Scientist: The target is the Fe2OG dioxygenase domain of DAO, a 2-oxoglutarate-dependent dioxygenase from Oryza sativa subsp. japonica.

Target sequence: WPCQFRMNRYNYTQDSVGSPGVQVHTDSGFLTVLQEDECVGGLEVLDPAAGEFVPVDPLPGSFVVNVGDVGQAWSNGRLHNVKHRVQCVAAVPRVSIAMFLLAP

Starting minibinder: MKRLIIKLKKLSDELFRAEVYVNGRYVMPMPATVARRGNLIDFDPDARKFFPSLKRAGLDVDIPDLFRIFIAFAKQVSSDRDSIVRLTFNR

The predicted pose of the binder on its target:
């Protein structure tokens, strides 16, 4: 199973609070396994029924698992790819590591 | 017990040198691509090179261990000075 790791470090400042850190998107692969350091927060997922973004509150030591575009297609739509974004919620660095499970 | 050391030297805002050691023995440079996009520093480590090299050096890590290593490294990569990442594994 091909996979790729990516580290993101957002060097937020007071001027960036309330601004987008990462624009809304879906992941393209099969699954994404994500872990945030320091539990800064800011990850939000789109609730398709309400049309509103809902925060994903961080839990220390936990992983967030997002279904990607390939995962939704592979499951014949039973798994739903999720639109998500990262908002800057504090003037502190935000570190995340993602493991992308790519197409089989 | 195994000790992982990554010695990080920042050469410029977009370039660094990182050397990986296990129990004091040099293993490899950090196999990674770094890209800067505004306030984001994107670091894409080549786990297919990194994982086998650690295993050859006697440090057999699993996926949560790789997350620990990469998070610790990510916290240091935007430092304005030389730094050291130190992790201990009970193996």
């Amino acid at each position: 199973w091909p996979c790729q790791f990516r580290m993101n470090r957002y060097n937020y400042t007071q001027d960036s609070v309330g601004s987008p850190g990462v624009q809304v998107h879906t992941d393209s692969g099969f699954l994404t396994v994500l872990q945030e350091d320091e539990c800064v927060g800011g990850l939000e997922v789109l609730d398709p029924a309400a049309g509103e973004f809902v925060p994903v509150d961080p839990l220390p030591g936990s992983f967030v698992v997002n279904v990607g575009d390939v995962g939704q297609a592979w499951s014949n739509g039973r798994l739903h790819n999720v639109k998500h974004r990262v908002q800057c919620v504090a003037a502190v660095p935000r570190v995340s590591i993602a493991m992308f499970l790519l197409a089989p | 017990m195994k000790r992982l050391i990554i010695k990080l030297k920042k050469l410029s805002d977009e370039l660094f040198r990182a050397e990986v050691y296990v129990n004091g023995r040099y293993v490899m440079p950090m196999p990674a691509t770094v890209a800067r996009r505004g306030n984001l520093i994107d670091f894409d480590p080549d786990a297919r090179k990194f994982f086998p090299s650690l295993k050859r050096a006697g440090l057999d890590v699993d996926i949560p261990d790789l997350f620990r290593i990469f998070i610790a490294f990510a916290k240091q990569v935007s430092s304005d000075r030389d730094s050291i990442v130190r992790l201990t594994f009970n193996r």

Colleague: Every structure and every effect on binding here is computed rather than measured.

Scientist: What happens with P45G in the binder's strand 5 and S78Q in a loop?

Colleague: Predicted binding is slightly stronger, and this mutant becomes the reference, the design that further swaps build on. The start has no reliable pose to compare. G45 now forms a backbone hydrogen bond with target F5, while Q78 makes no lasting contact. Neither swap can be credited separately.

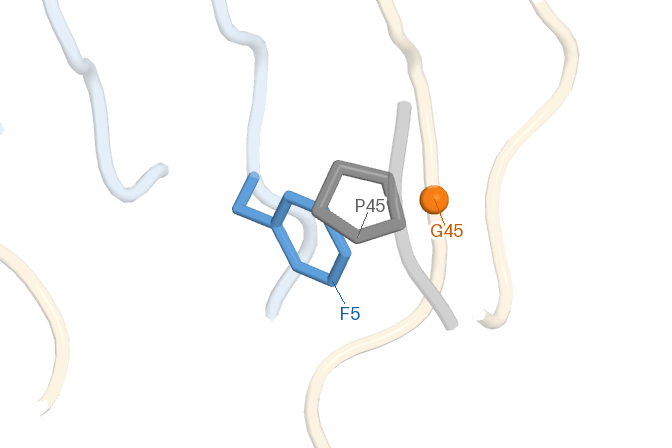
P45G near target F5, with the old side chain gray, the new one orange and target residues blue. Throughout, dashed lines are the polar contacts of just the one model drawn; a bond that most other predictions lack is treated as absent in the text.

Scientist: What about L40T, D42S and G45P, all in strand 5?

Colleague: Computed binding is about level, so the reference stays. T40 keeps leucine's contact with target Y10 but loses N8, which S42 hydrogen-bonds where aspartate only grazed it. P45 exchanges the backbone bond for packing against target F5 and M7. Gains and losses may cancel.

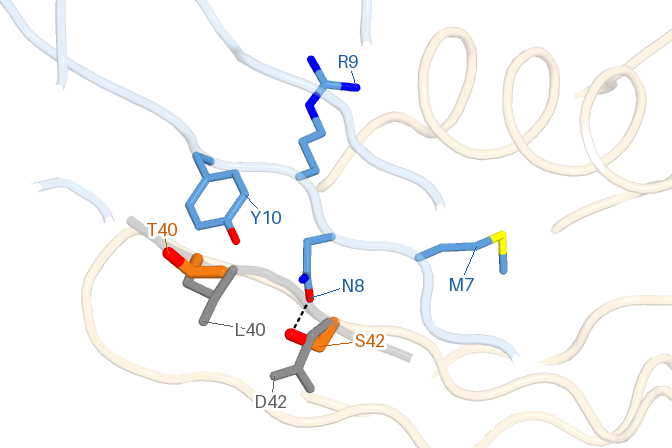
L40T and D42S beside target M7, N8, R9 and Y10.

Scientist: And I41T with F43W, on the same strand?

Colleague: The mutant performs much like the reference in silico and is set aside. Both positions keep their backbone pairing with the target strand. T41 adds a hydrogen bond to target N11, and the larger W43 reaches R9 as well as M7, without evident benefit.

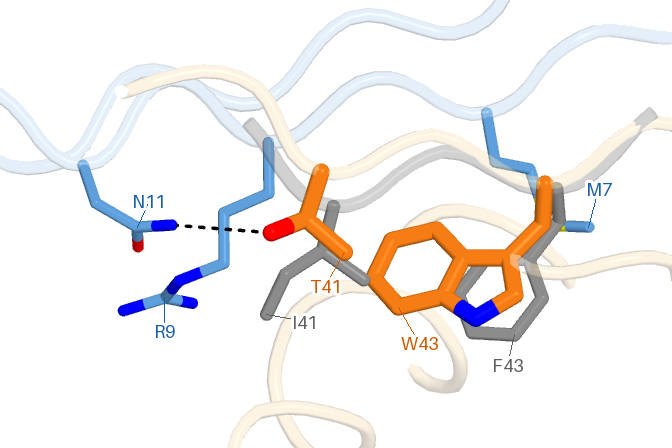
F43W and I41T with target M7, R9 and N11.

Scientist: How about A47I in helix 1, with I71Y and K75H in helix 2?

Colleague: Computed binding goes up slightly, and all three carry forward. I47 extends alanine's contact with target F5 to C3. Y71 keeps isoleucine's contacts with Q35 and I97, gives up D37, reaches V95 and E38, and hydrogen-bonds to the E38 backbone. H75 loses lysine's salt bridges to target D37 and E38, but rests against V95 and bonds to R9 through its backbone. Broader packing may outweigh the lost charge pairs, though each swap's share is unknown.

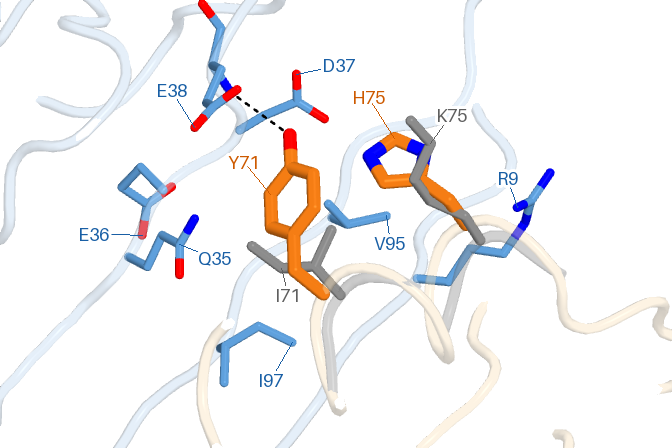
I71Y and K75H among target R9, Q35, D37, E38, V95 and I97.

Scientist: What does Y71R do in helix 2?

Colleague: Predicted binding hardly changes, so tyrosine stays. Arginine still lies against target Q35, E38 and I97, though not V95. In place of the bond to E38, it hydrogen-bonds to Q35 and the E36 backbone. This partly polar patch seems to accept either long side chain with a polar tip.

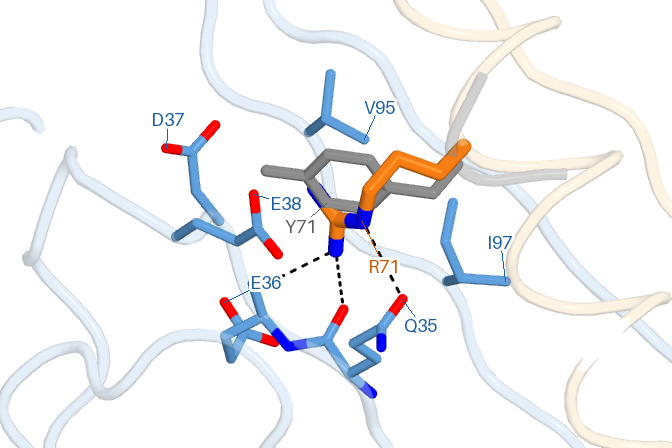
Y71R with target Q35, E36, E38, V95 and I97.

Scientist: And the strand swap I41T by itself?

Colleague: It roughly ties in silico, and I41 remains. Threonine keeps the backbone bond with target R9, trading isoleucine's packing on that residue for a hydrogen bond to N11. Backbone pairing may matter more here than the choice between these side chains.

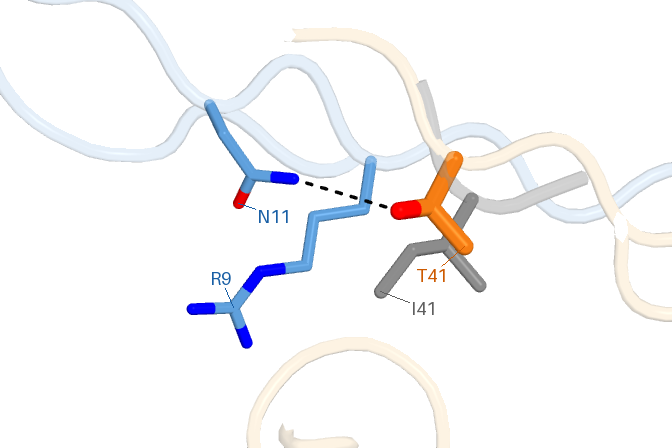
I41T beside target R9 and N11.

Scientist: Suppose F43W and D44P in the strand come together with Y71R?

Colleague: Expected binding is about the same, and none is kept. W43 touches target M7 but loses the backbone bond to it. P44 gives up aspartate's hold on target Q4, and binder G45 loses its bond with F5, perhaps because proline disturbs strand pairing. R71 again bonds to target Q35 and E36. New packing, including binder F51 on target F5, may compensate.

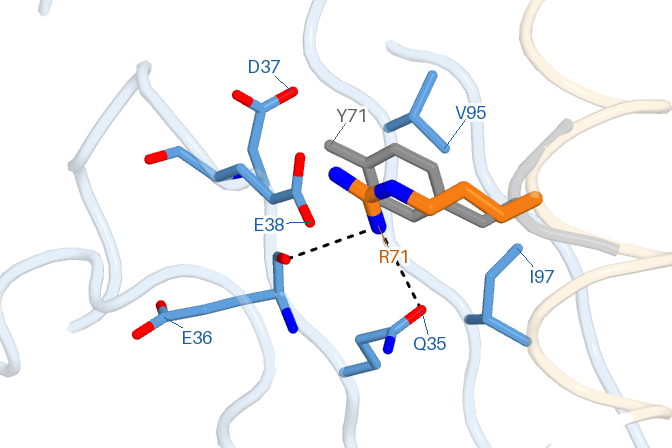
Y71R near target Q35, E36, D37 and E38.

Scientist: What if G45P is the only swap?

Colleague: That mutant outperforms the reference in silico and replaces it. Glycine's backbone bond with target F5 disappears, since proline has no amide hydrogen, and the ring settles against F5 and M7. Binder Q78 also gains a hydrogen bond to target R9. Nonpolar packing appears worth more than the backbone bond at this end of the strand. Companion swaps or a different background may have hidden that earlier.

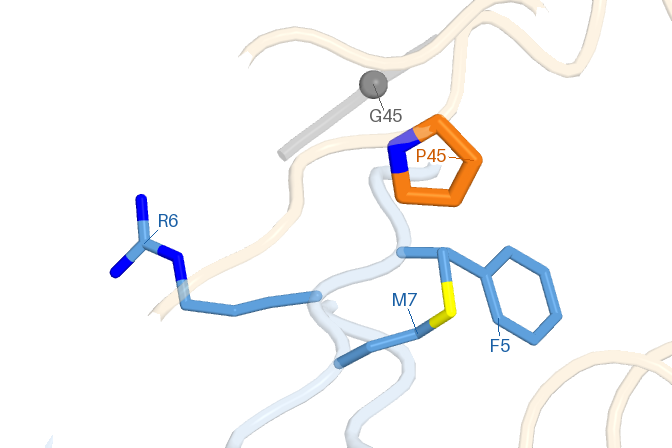
G45P with target F5, R6 and M7.

Scientist: How does H75Y in helix 2 fare?

Colleague: Predicted binding is far weaker, so histidine stays. H75 sits against target V95 with its backbone bonded to R9, whereas the tyrosine mutant cannot be placed reliably on the target. The larger ring may not fit, but there are no contacts to confirm that.

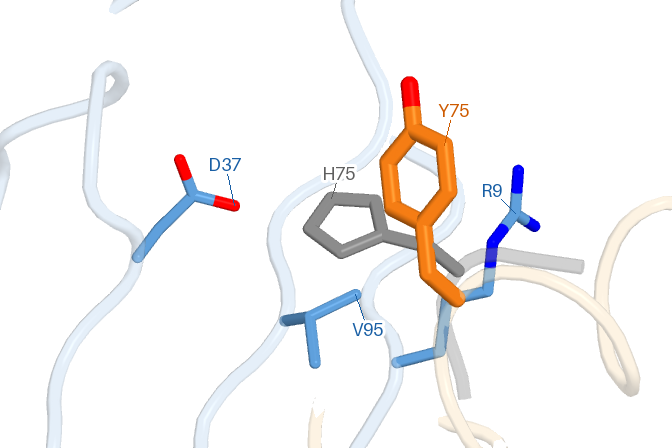
H75Y with target R9, D37 and V95.

Scientist: And P45L in the strand with F67L in helix 2?

Colleague: Computed binding goes down sharply, and both are dropped. F67 nestles among target F5, V33, Q35, F63, I97 and M99, while the smaller leucine only brushes F5, F63 and I97. L45 regains the backbone bond with F5 but loses proline's packing. An underfilled hydrophobic pocket is a plausible cause, although either swap could contribute.

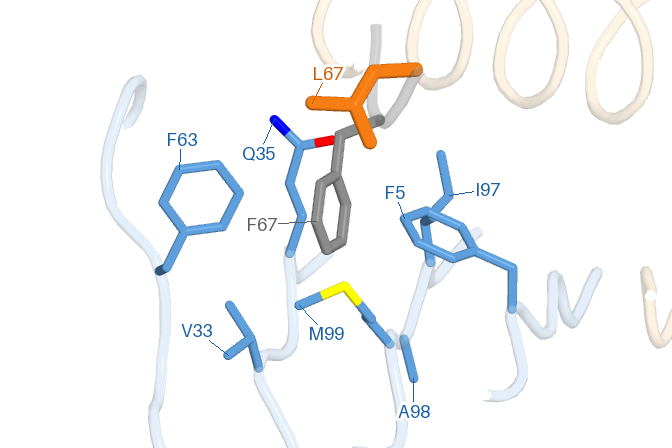
F67L among target F5, V33, Q35, F63, I97 and M99.

Scientist: What about N39L, in the loop before strand 5?

Colleague: This mutant is expected to be a weaker binder and is not kept. Leucine preserves the backbone bond and packing with target N11 and adds contact with Y12, but cannot make asparagine's hydrogen bond to S16. A greasy side chain may be ill suited to these polar surroundings.

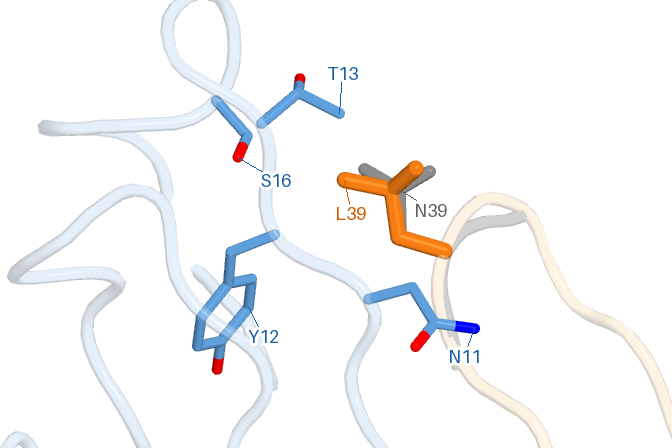
N39L near target N11, Y12, T13 and S16.

Scientist: What comes of F73W in helix 2 and Q78Y in the following loop?

Colleague: There is little change in computed binding, so the reference stands. W73 touches target M7 as phenylalanine does, and Y78 still leans on R9, without glutamine's hydrogen bond. The extra bulk finds no new partners.

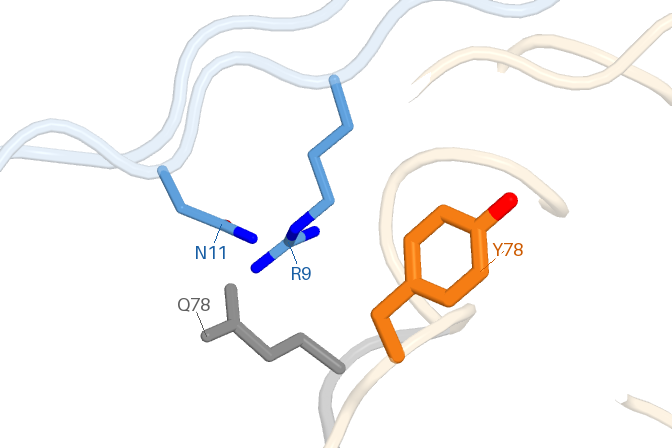
Q78Y beside target R9 and N11.

Scientist: And D42T, in the middle of strand 5?

Colleague: Predicted binding is stronger, making this the reference. The contacts don't explain why: both residues lie against target R6, and binder Q78 loses its hydrogen bond to R9. Threonine's branched side chain generally favors strands more than aspartate does, so it may steady the pairing segment.

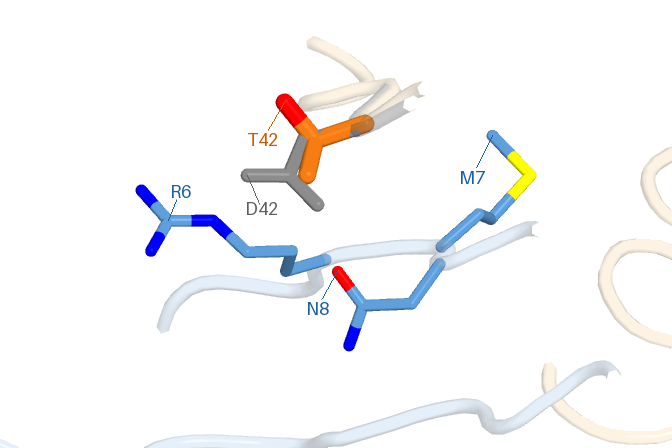
D42T with target R6, M7 and N8.

Scientist: How do I63Y and F73W do together in helix 2?

Colleague: The mutant underperforms in silico, and neither carries forward. Y63 keeps isoleucine's contacts with target F5 and M99 and adds C3. W73 stays on target M7, but binder P45 loses touch with it. Crowding is possible. Since F73W appears in an earlier neutral pair, suspicion leans toward I63Y, without proof.

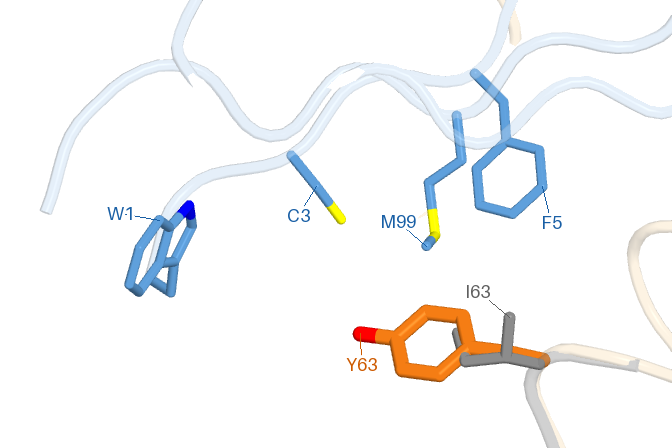
I63Y among target W1, C3, F5 and M99.

Scientist: What does the loop swap N39S do?

Colleague: Computed binding holds about steady, and N39 stays. Serine retains the backbone bond with target N11 but loses the packing there and the bond to S16. Losing S16 is therefore unlikely to explain the leucine result alone, and polarity fits both mutants better.

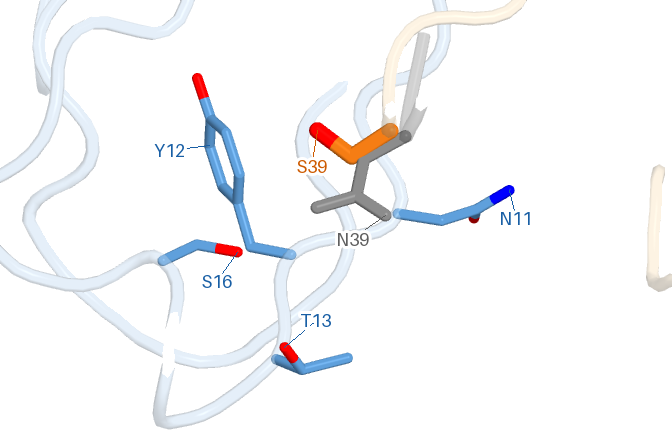
N39S near target N11, Y12, T13 and S16.

Scientist: And N39K in that loop, with F43W in the strand?

Colleague: Computed binding goes up, and both swaps join the reference. K39 keeps asparagine's contacts with target N11 and replaces the S16 bond with a hydrogen bond to T13 and a salt bridge to D15. W43 keeps its backbone bond and packing with M7 and adds R9. Earlier mutants containing F43W are neutral, which hints that lysine's reach and charge help, but N39K is never tried alone.

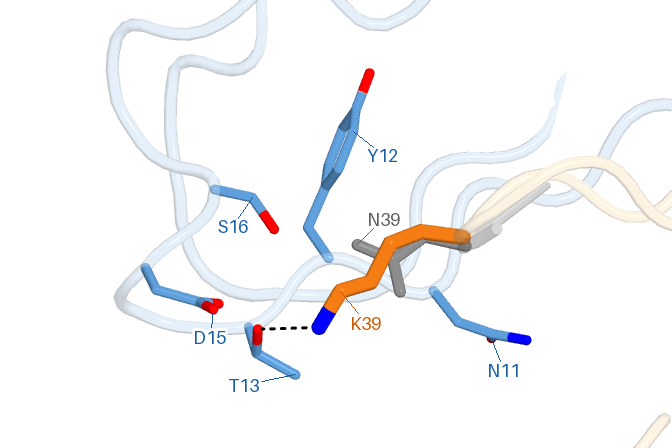
N39K with target N11, Y12, T13, D15 and S16.

Scientist: Which design comes out best overall?

Colleague: This last mutant, which has a confidently modelled interface and is expected to be a far stronger binder than the start.

Its sequence: MKRLIIKLKKLSDELFRAEVYVNGRYVMPMPATVARRGKLITWDPDIRKFFPSLKRAGLDVDIPDLFRIFYAFAHQVQSDRDSIVRLTFNR

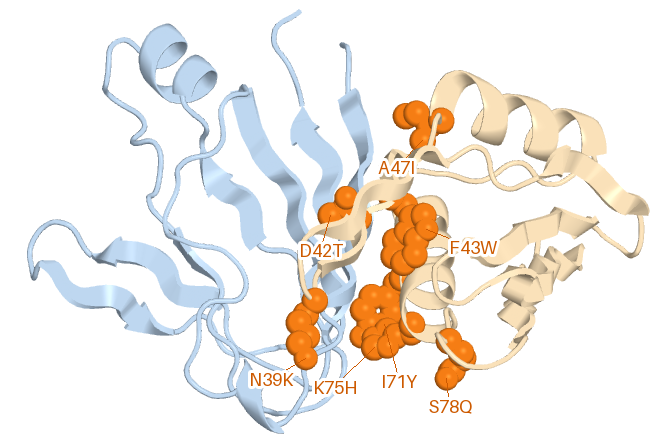
The whole final complex, with the target pale blue, the binder pale orange and side chains that differ from the start as orange spheres.

Scientist: So what does this target want from a binder?

Colleague: The predictions favor a strand and adjoining loop whose backbone pairs with target M7, R9 and N11, through binder positions 43, 41 and 39. They prefer a polar residue at 39, with lysine able to reach target D15, threonine over aspartate at 42, and proline at 45 against target F5 and M7. Position 41 accepts isoleucine or threonine, and 43 phenylalanine or tryptophan.

Alongside that, they favor a helix covering the target's hydrophobic face around F5, M7, I97 and M99, using binder I63, F67, F70 and F73. Tyrosine or arginine at 71 suits the polar rim near target Q35 and E38, and histidine suits 75, beside V95. They argue against tyrosine at 75 and leucine at 39 and, less certainly because those swaps come in pairs, against shrinking F67 or enlarging I63.